Substitutions in a Minibinder Against a Complex 1 LYR Protein

The target is the Complex 1 LYR protein domain-containing protein from Rhabditina: MSSAISRANWVTLYKNLQREAAKFPQYNYRAFFQRRIRDYFVKNRSVADPKQLEALYKEGQRNLEVIRRQATINSLYPHQKTAVEATLQH

The starting minibinder is: MYIKEFDFSKNMEKALKKALKFLKKIGYSKKDIKKIKKLLKKAIKLFKKSLKKGGGHVDIFFDDLDIAIMVSDEGIILIISDKKKAELINQ

Predicted starting complex, target first:
Amino acid sequence: MSSAISRANWVTLYKNLQREAAKFPQYNYRAFFQRRIRDYFVKNRSVADPKQLEALYKEGQRNLEVIRRQATINSLYPHQKTAVEATLQH
Amino acid sequence: MYIKEFDFSKNMEKALKKALKFLKKIGYSKKDIKKIKKLLKKAIKLFKKSLKKGGGHVDIFFDDLDIAIMVSDEGIILIISDKKKAELINQ
């Protein structure tokens, strides 16, 4: 693991997160992840501590892997309702 | 954004219990946890039905709490984007 995370690495991580979030077939999933990815980067852009930056970058990489896997599951079952929608249809 | 996973390797009720305990640990209120528990239990029940049909997922979005919960064969996945709680997790 590199202890020096470049600005280019951060830009690439942001782009990859947004690209994978955009793969969700449902709008509410895309809206949820895309907004929160942006907010995460905006609110943490002033972090300067190298230890915190490394932790945030690793967290972002884990987030990318989970989002990719969940988008794949959602693509396999694109028409399933959320728990809220299913509950409201009594 | 912080993501926490609770797999179903033991059983679904144990994963549910662990997920709720984690939410309490990171500072969700008793009222919010009660709301989450109600829908998460329904999500697990609906997911069990999906398993009988070959698979699926059941998910919950709590925009007011900045949390999403995804239930699938990978378990219960908590996606926590409330900035204050995510900071507590990273300490």

Every structure and binding outcome here comes from computation, and nothing has been measured.

Q: Can you tell me how predicted binding shifts, if at all, when the binder takes His57Pro, Asp59Asn and Lys83Pro?

A: It shifts downward, so the starting design remains the incumbent, our best so far. In a binder loop, His57 hydrogen-bonds to the backbone of target Tyr77. Proline, which has no hydrogen to donate, loses that bond. On the second strand, Asn59 trades a hydrogen bond to target Tyr29 for one to Asn74, while Pro83 only grazes target Lys43. Either lost bond could matter, but this mutant cannot separate them.

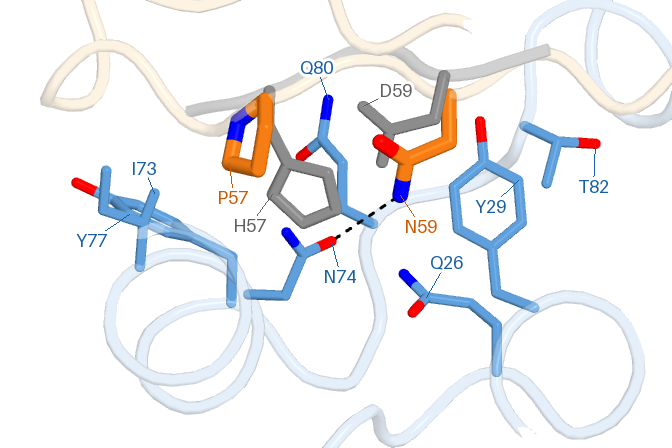
His57Pro and Asp59Asn near target Tyr29, Asn74 and Tyr77, with old side chains gray, new ones orange and target residues blue. Each close-up shows one of several predicted models, with close polar atoms joined by dashes; the text counts only contacts that most of the models share.

Q: Would Leu46Phe, Gly54Phe and Ile67Met make the binder better?

A: Probably not; it looks far worse, and no reliable complex is predicted. Leu46 and Ile67 hardly reach the target, whereas the backbone of loop residue Gly54 hydrogen-bonds to target Tyr77. Glycine permits turns that phenylalanine resists, so a distorted loop is one possible cause.

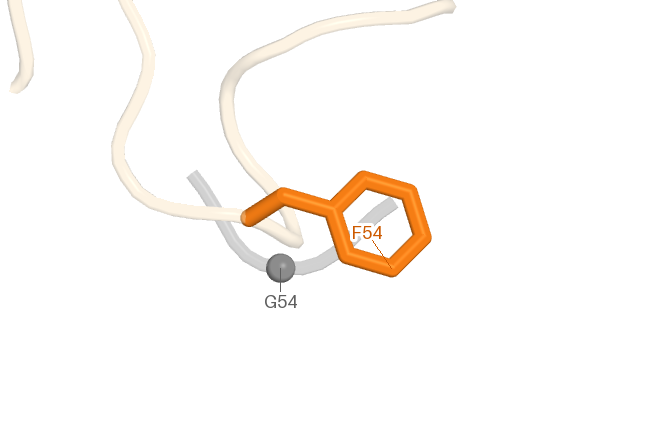
Gly54Phe, with no target residue close enough to draw.

Q: What do Leu39Phe and His57Leu do to the predicted strength of the complex?

A: They weaken it greatly, leaving the binder's placement uncertain. Leu39, on the second helix, only skims the target. At position 57, a leucine side chain cannot form hydrogen bonds as histidine does, which may suit the polar groups around target Asn74, Tyr77 and Gln80 poorly.

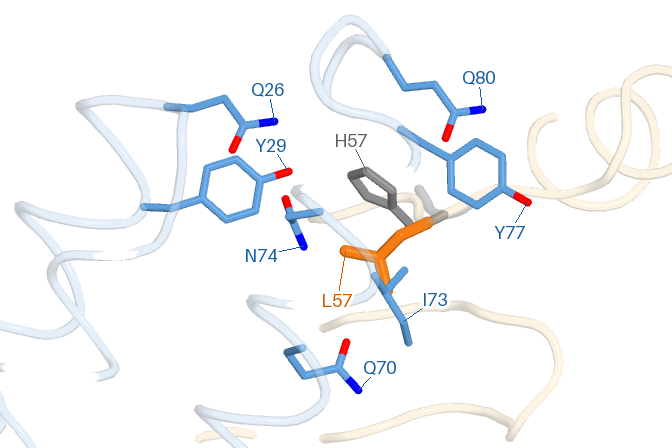
His57Leu laid onto the incumbent's pose, near target Asn74, Tyr77 and Gln80.

Q: How does the mutant with Ala68Leu and Ser72Asn fare compared with the incumbent?

A: It is predicted to fare better, and both substitutions are carried forward. On the third strand, Ala68 touches target Phe32, and the larger leucine reaches Phe33 as well. In the following loop, Asn72 keeps serine's contact with target Ile73 and adds a hydrogen bond to Gln70. Some contacts disappear, including that of binder Met70 with target Phe33, but fuller cover of the aromatic patch, the new bond, or both may outweigh the losses.

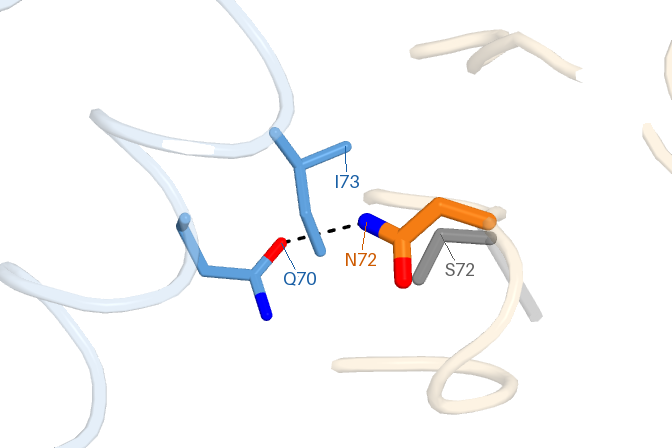
Ser72Asn beside target Gln70 and Ile73.

Q: How does predicted binding shift, if at all, with Tyr2Lys and Gly55Tyr?

A: It shifts sharply downward, with no dependable bound arrangement. Tyr2 merely brushes target Glu59, and Gly55 lies lightly against target Tyr77 and Gln80. Such faint contacts do not explain the drop, though the loop may need glycine's flexibility.

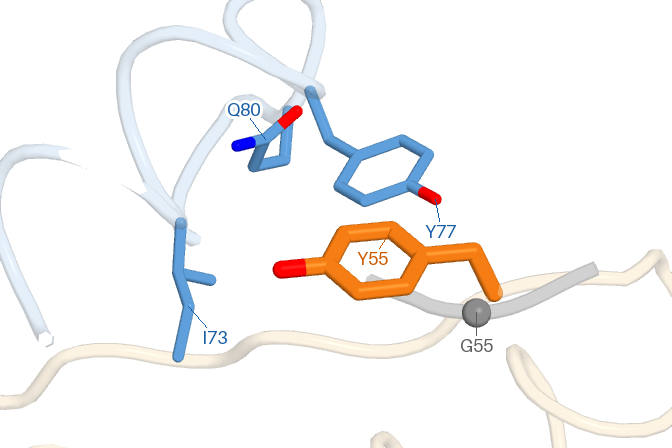
Gly55Tyr near target Ile73, Tyr77 and Gln80.

Q: Would Phe61Asp, Ile79Pro and Ala86Thr improve the binder?

A: Probably not; it looks much worse, and the model cannot place it convincingly. Binder Phe61 rests on target Asn28, Tyr29 and Phe32, and binder Ile79 on target Phe32 and Phe33, while Ala86 is peripheral. Aspartate would bring charge against aromatic rings, and proline could disrupt the fourth strand. Either might be enough.

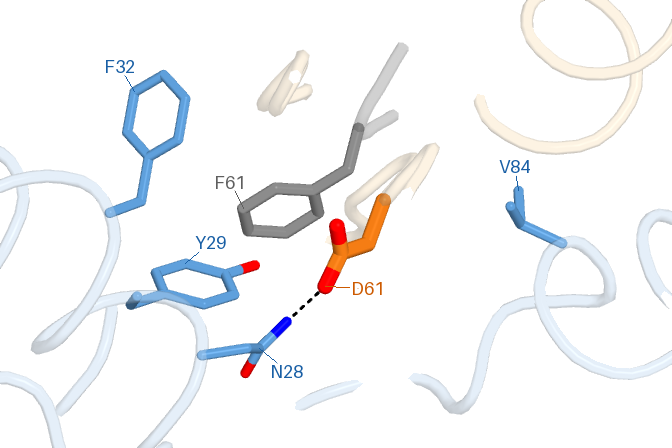
Phe61Asp near target Asn28, Tyr29 and Phe32.

Q: What do Met70Gln and Ile79Val do to the computed strength of the complex?

A: They weaken it greatly, and the binder shifts position. Met70, on the third strand, lies against target Tyr29 and Gln70; glutamine replaces that packing with hydrogen bonds to target Tyr29 and Asn74. The shorter Val79 keeps target Phe33 but loses Phe32. New hydrogen bonds seem a poor exchange for nonpolar packing here, though the two substitutions cannot be judged separately.

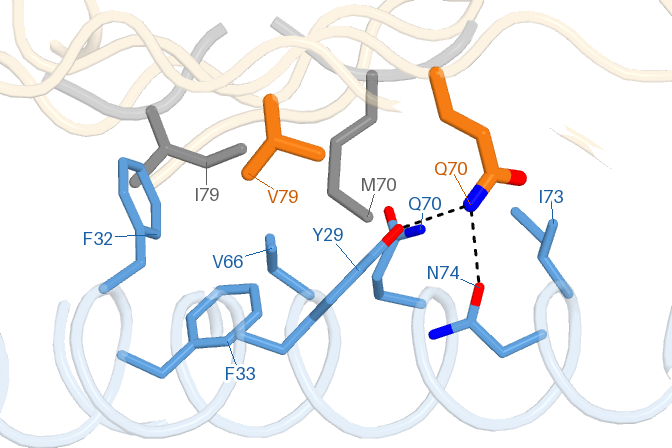
Met70Gln and Ile79Val among target Tyr29, Phe32, Phe33, Gln70 and Asn74.

Q: How does the mutant with His57Tyr, Asp66Tyr and Glu74Gln fare beside the incumbent?

A: It is predicted to fare far worse, without a trustworthy docking position. Binder Asp66 and Glu74 form salt bridges with target Arg36 and Arg69, respectively, which neutral replacements cannot do. The bond from His57 to the backbone of target Tyr77 is also at risk, so the cause stays open.

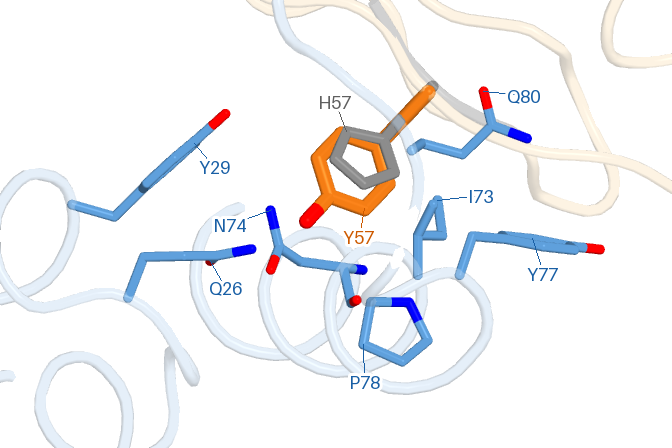
His57Tyr laid onto the incumbent's pose, near target Asn74, Tyr77 and Gln80.

Q: Can you say how modelled binding shifts, if at all, with Tyr2Arg and Phe61Met?

A: It shifts far downward. Arg2 stays as marginal to target Glu59 as tyrosine is, and Met61 touches the same target residues as phenylalanine: Asn28, Tyr29 and Phe32. Some packing goes elsewhere, including binder Met1 against target Ile67. The contacts explain little, but a flat ring may fit this aromatic surface better than a flexible chain.

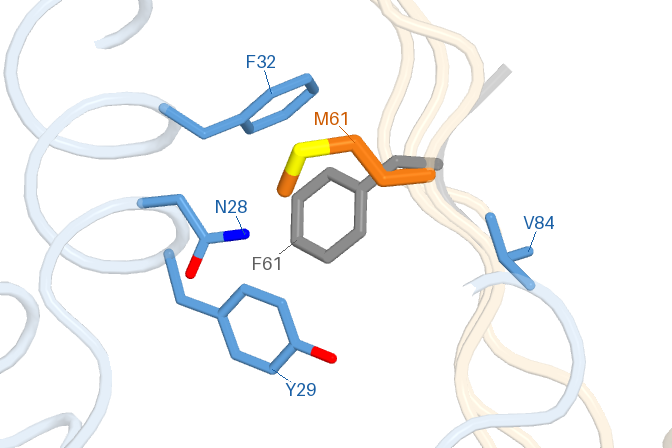
Phe61Met beside target Asn28, Tyr29 and Phe32.

Q: Would Met1Leu, Val58Ala and Glu74Arg make the binder better?

A: Probably not; it looks about unchanged, and the incumbent stays. Leu1 keeps contact with target Arg36 and a backbone hydrogen bond to Asn63, but lets go of Phe33 and Ile67. Ala58 loses target Ala83. Arg74 puts a positive charge beside target Arg69 in place of a salt bridge, and binder positions 72 and 74 both lose their bonds to target Gln70. Unless the substitutions offset one another, these contacts appear dispensable.

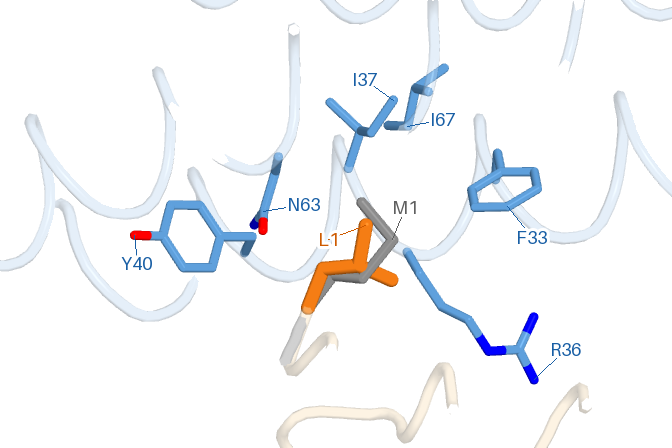
Met1Leu near target Phe33, Arg36, Asn63 and Ile67.

Q: What do Gly55Ile, Phe61Asn and Ile79Met do to the expected strength of the complex?

A: They weaken it severely, and no clear binding mode emerges. Asparagine removes the ring facing target Tyr29 and Phe32, methionine replaces the branched side chain on target Phe32 and Phe33, and isoleucine would stiffen the glycine loop. Losing the ring is a plausible cause, though it is not isolated.

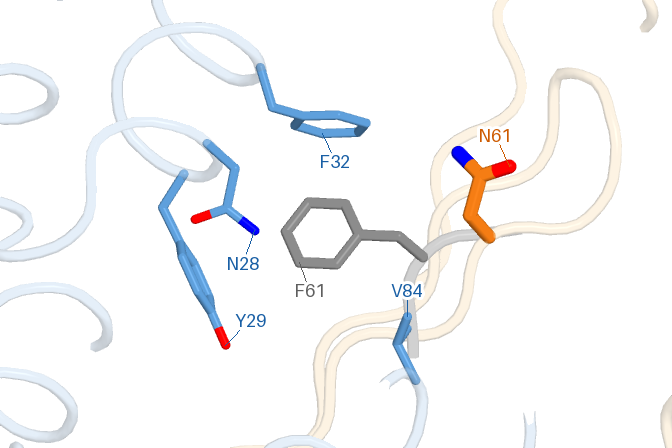
Phe61Asn laid onto the incumbent's pose, near target Tyr29 and Phe32.

Q: Briefly, how does the mutant with Met1Ile and Leu68Glu fare relative to the incumbent?

A: It is predicted to fare much worse, with no settled position on the target. Met1 and Leu68 both touch target Phe33, and Leu68 also covers target Phe32. Since position 1 has tolerated leucine, suspicion falls on the glutamate, whose charge would be costly to bury against two phenylalanines.

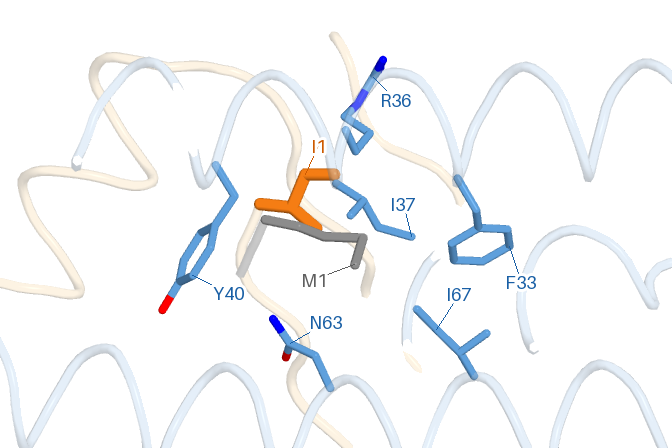
Met1Ile laid onto the incumbent's pose, near target Phe33, Arg36 and Asn63.

Q: Which way, if any, does predicted binding shift with Met12Pro, His57Thr and Phe62Lys?

A: It shifts steeply downward, and the complex cannot be modelled with confidence. Threonine is probably too short to reproduce histidine's bond to the backbone of target Tyr77. Met12 and Phe62 make no consistent target contact, but proline in the first helix or lysine in the second strand could unsettle the binder's own fold.

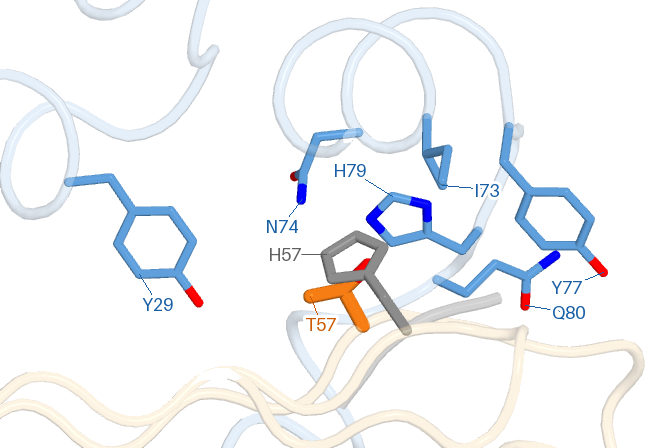
His57Thr near target Asn74, Tyr77 and Gln80.

Q: Would Leu39Phe with His57Tyr give a better binder?

A: Probably not; it looks far worse. Phe39 gains contact with target Thr87. Tyr57 keeps histidine's packing and hydrogen-bonds to target Gln26 and Gln80, but loses the bond to the Tyr77 backbone. Binder Gly54 also loses its bond to that tyrosine, and binder Met1 sheds some packing. The added contacts apparently fail to compensate.

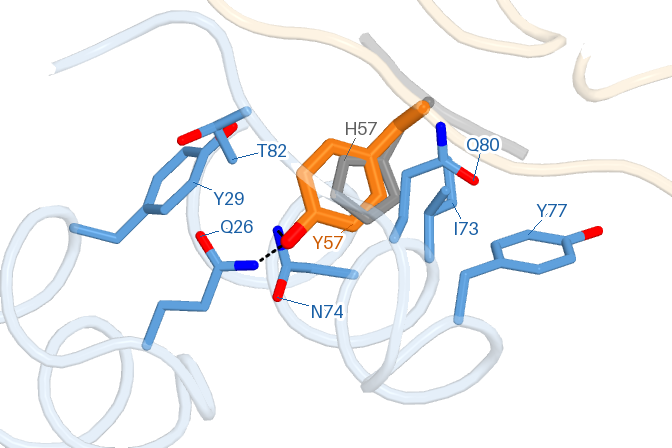
His57Tyr among target Gln26, Asn74, Tyr77 and Gln80.

Q: What do Ser50Tyr, Gly56Tyr and Glu74Tyr do to the modelled strength of the complex?

A: They weaken it greatly, leaving no credible bound structure. Ser50 and Gly56 are small residues just within reach of target Gln80, and tyrosines may crowd that region or bend the loop. Glu74's salt bridge to target Arg69 is removed too, but the mutant containing Glu74Arg tolerates that loss, so bulk seems the likelier problem.

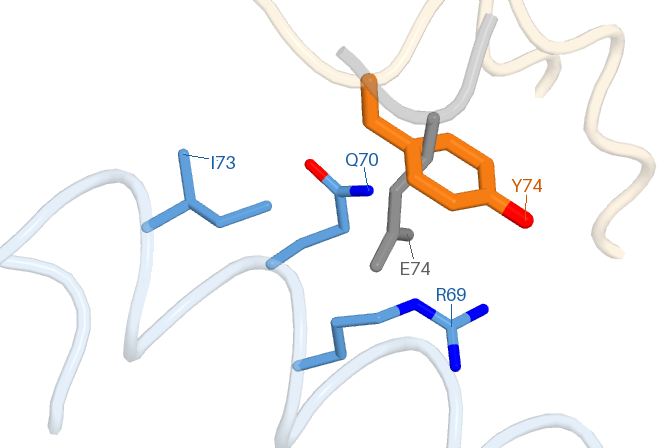
Glu74Tyr near target Arg69, Gln70 and Ile73.

Q: How does the mutant with Leu39Phe, His57Arg and Ile67Leu fare compared with the incumbent?

A: It is predicted to fare better, and all three substitutions are carried forward. Arg57 preserves the bond to the backbone of target Tyr77, adds one to target Tyr29, and bonds through its own backbone to target Gln80. Phe39 only grazes target Val84, and Leu67 has no lasting target contact. The gain comes despite losing the Gly54 hydrogen bond and the Asp66 salt bridge. Arginine's reach and multiple donors offer an attractive explanation, since Leu39Phe does badly alongside leucine or tyrosine at position 57, but Ile67Leu may contribute too.

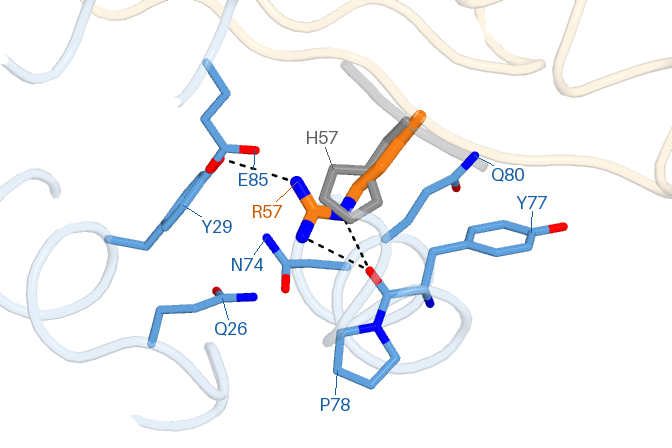
His57Arg among target Tyr29, Asn74, Tyr77 and Gln80.

Q: How does computed binding shift, if at all, with Asp59Glu, Glu74Met and Ile77Met?

A: It shifts far downward, with no reliable placement. Asp59 hydrogen-bonds to target Tyr29, and the longer glutamate may upset that spacing. Met74 cannot form the salt bridge to target Arg69, and Met77 reshapes a fourth-strand side chain resting on target Gln70. Their shares in the loss are unknown.

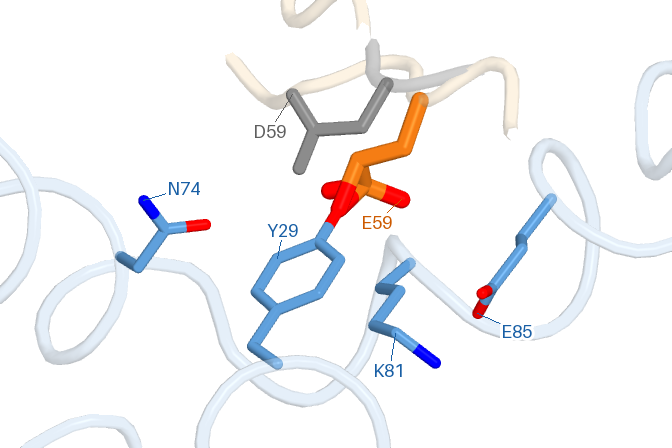
Asp59Glu near target Tyr29, Asn74, Lys81 and Glu85.

Q: Would Asp59Glu and Asn72Thr make the binder better?

A: Probably not; it looks much worse, and the binder moves on the target. Glu59 still bonds to target Tyr29 and adds Thr82, while Thr72 loses asparagine's contacts with target Gln70 and Ile73. Binder Arg57 also loses its bonds to target Tyr29 and the Tyr77 backbone. The longer acid may displace the nearby arginine, although Thr72 could also drive the movement.

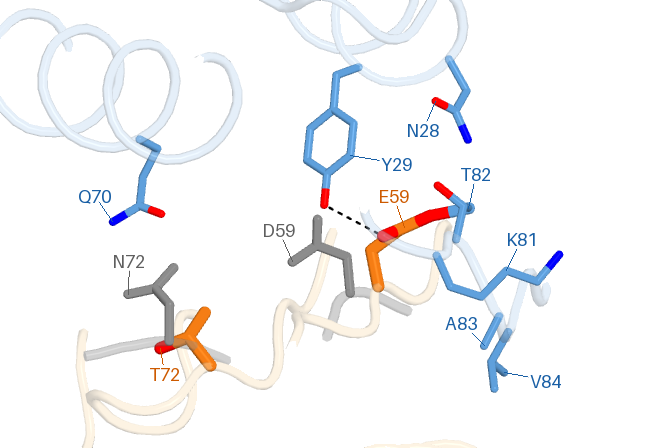
Asp59Glu and Asn72Thr with target Tyr29, Gln70 and Thr82.

The best design overall carries Leu39Phe, His57Arg, Ile67Leu, Ala68Leu and Ser72Asn, and is predicted to bind far better than the start, with a confidently modelled interface. Its sequence is: MYIKEFDFSKNMEKALKKALKFLKKIGYSKKDIKKIKKFLKKAIKLFKKSLKKGGGRVDIFFDDLDLLIMVNDEGIILIISDKKKAELINQ

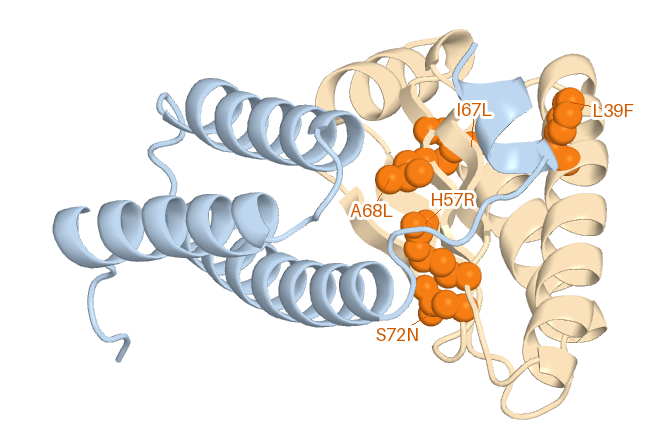
The whole final complex, with the target pale blue, the binder pale orange and side chains that differ from the start as orange spheres.

The predictions favor a binder that covers the target's aromatic patch of Tyr29, Phe32 and Phe33 with nonpolar strand residues: a phenylalanine ring at 61, leucine at 68, methionine at 70 and isoleucine at 79. Beside this patch they favor well-placed polar groups, namely a long hydrogen-bond donor at 57 reaching target Tyr29 and the Tyr77 backbone, and a short acid at 59. Asparagine at 72 suits target Gln70, although that bond, like the salt bridges from binder positions 66 and 74, appears expendable.

The predictions argue against charged or polar side chains on the aromatic patch, bulky replacements for glycines 54 to 56, proline within a helix or strand, and a longer acid at 59. Because every mutant combines substitutions, each of these single-position preferences remains an inference.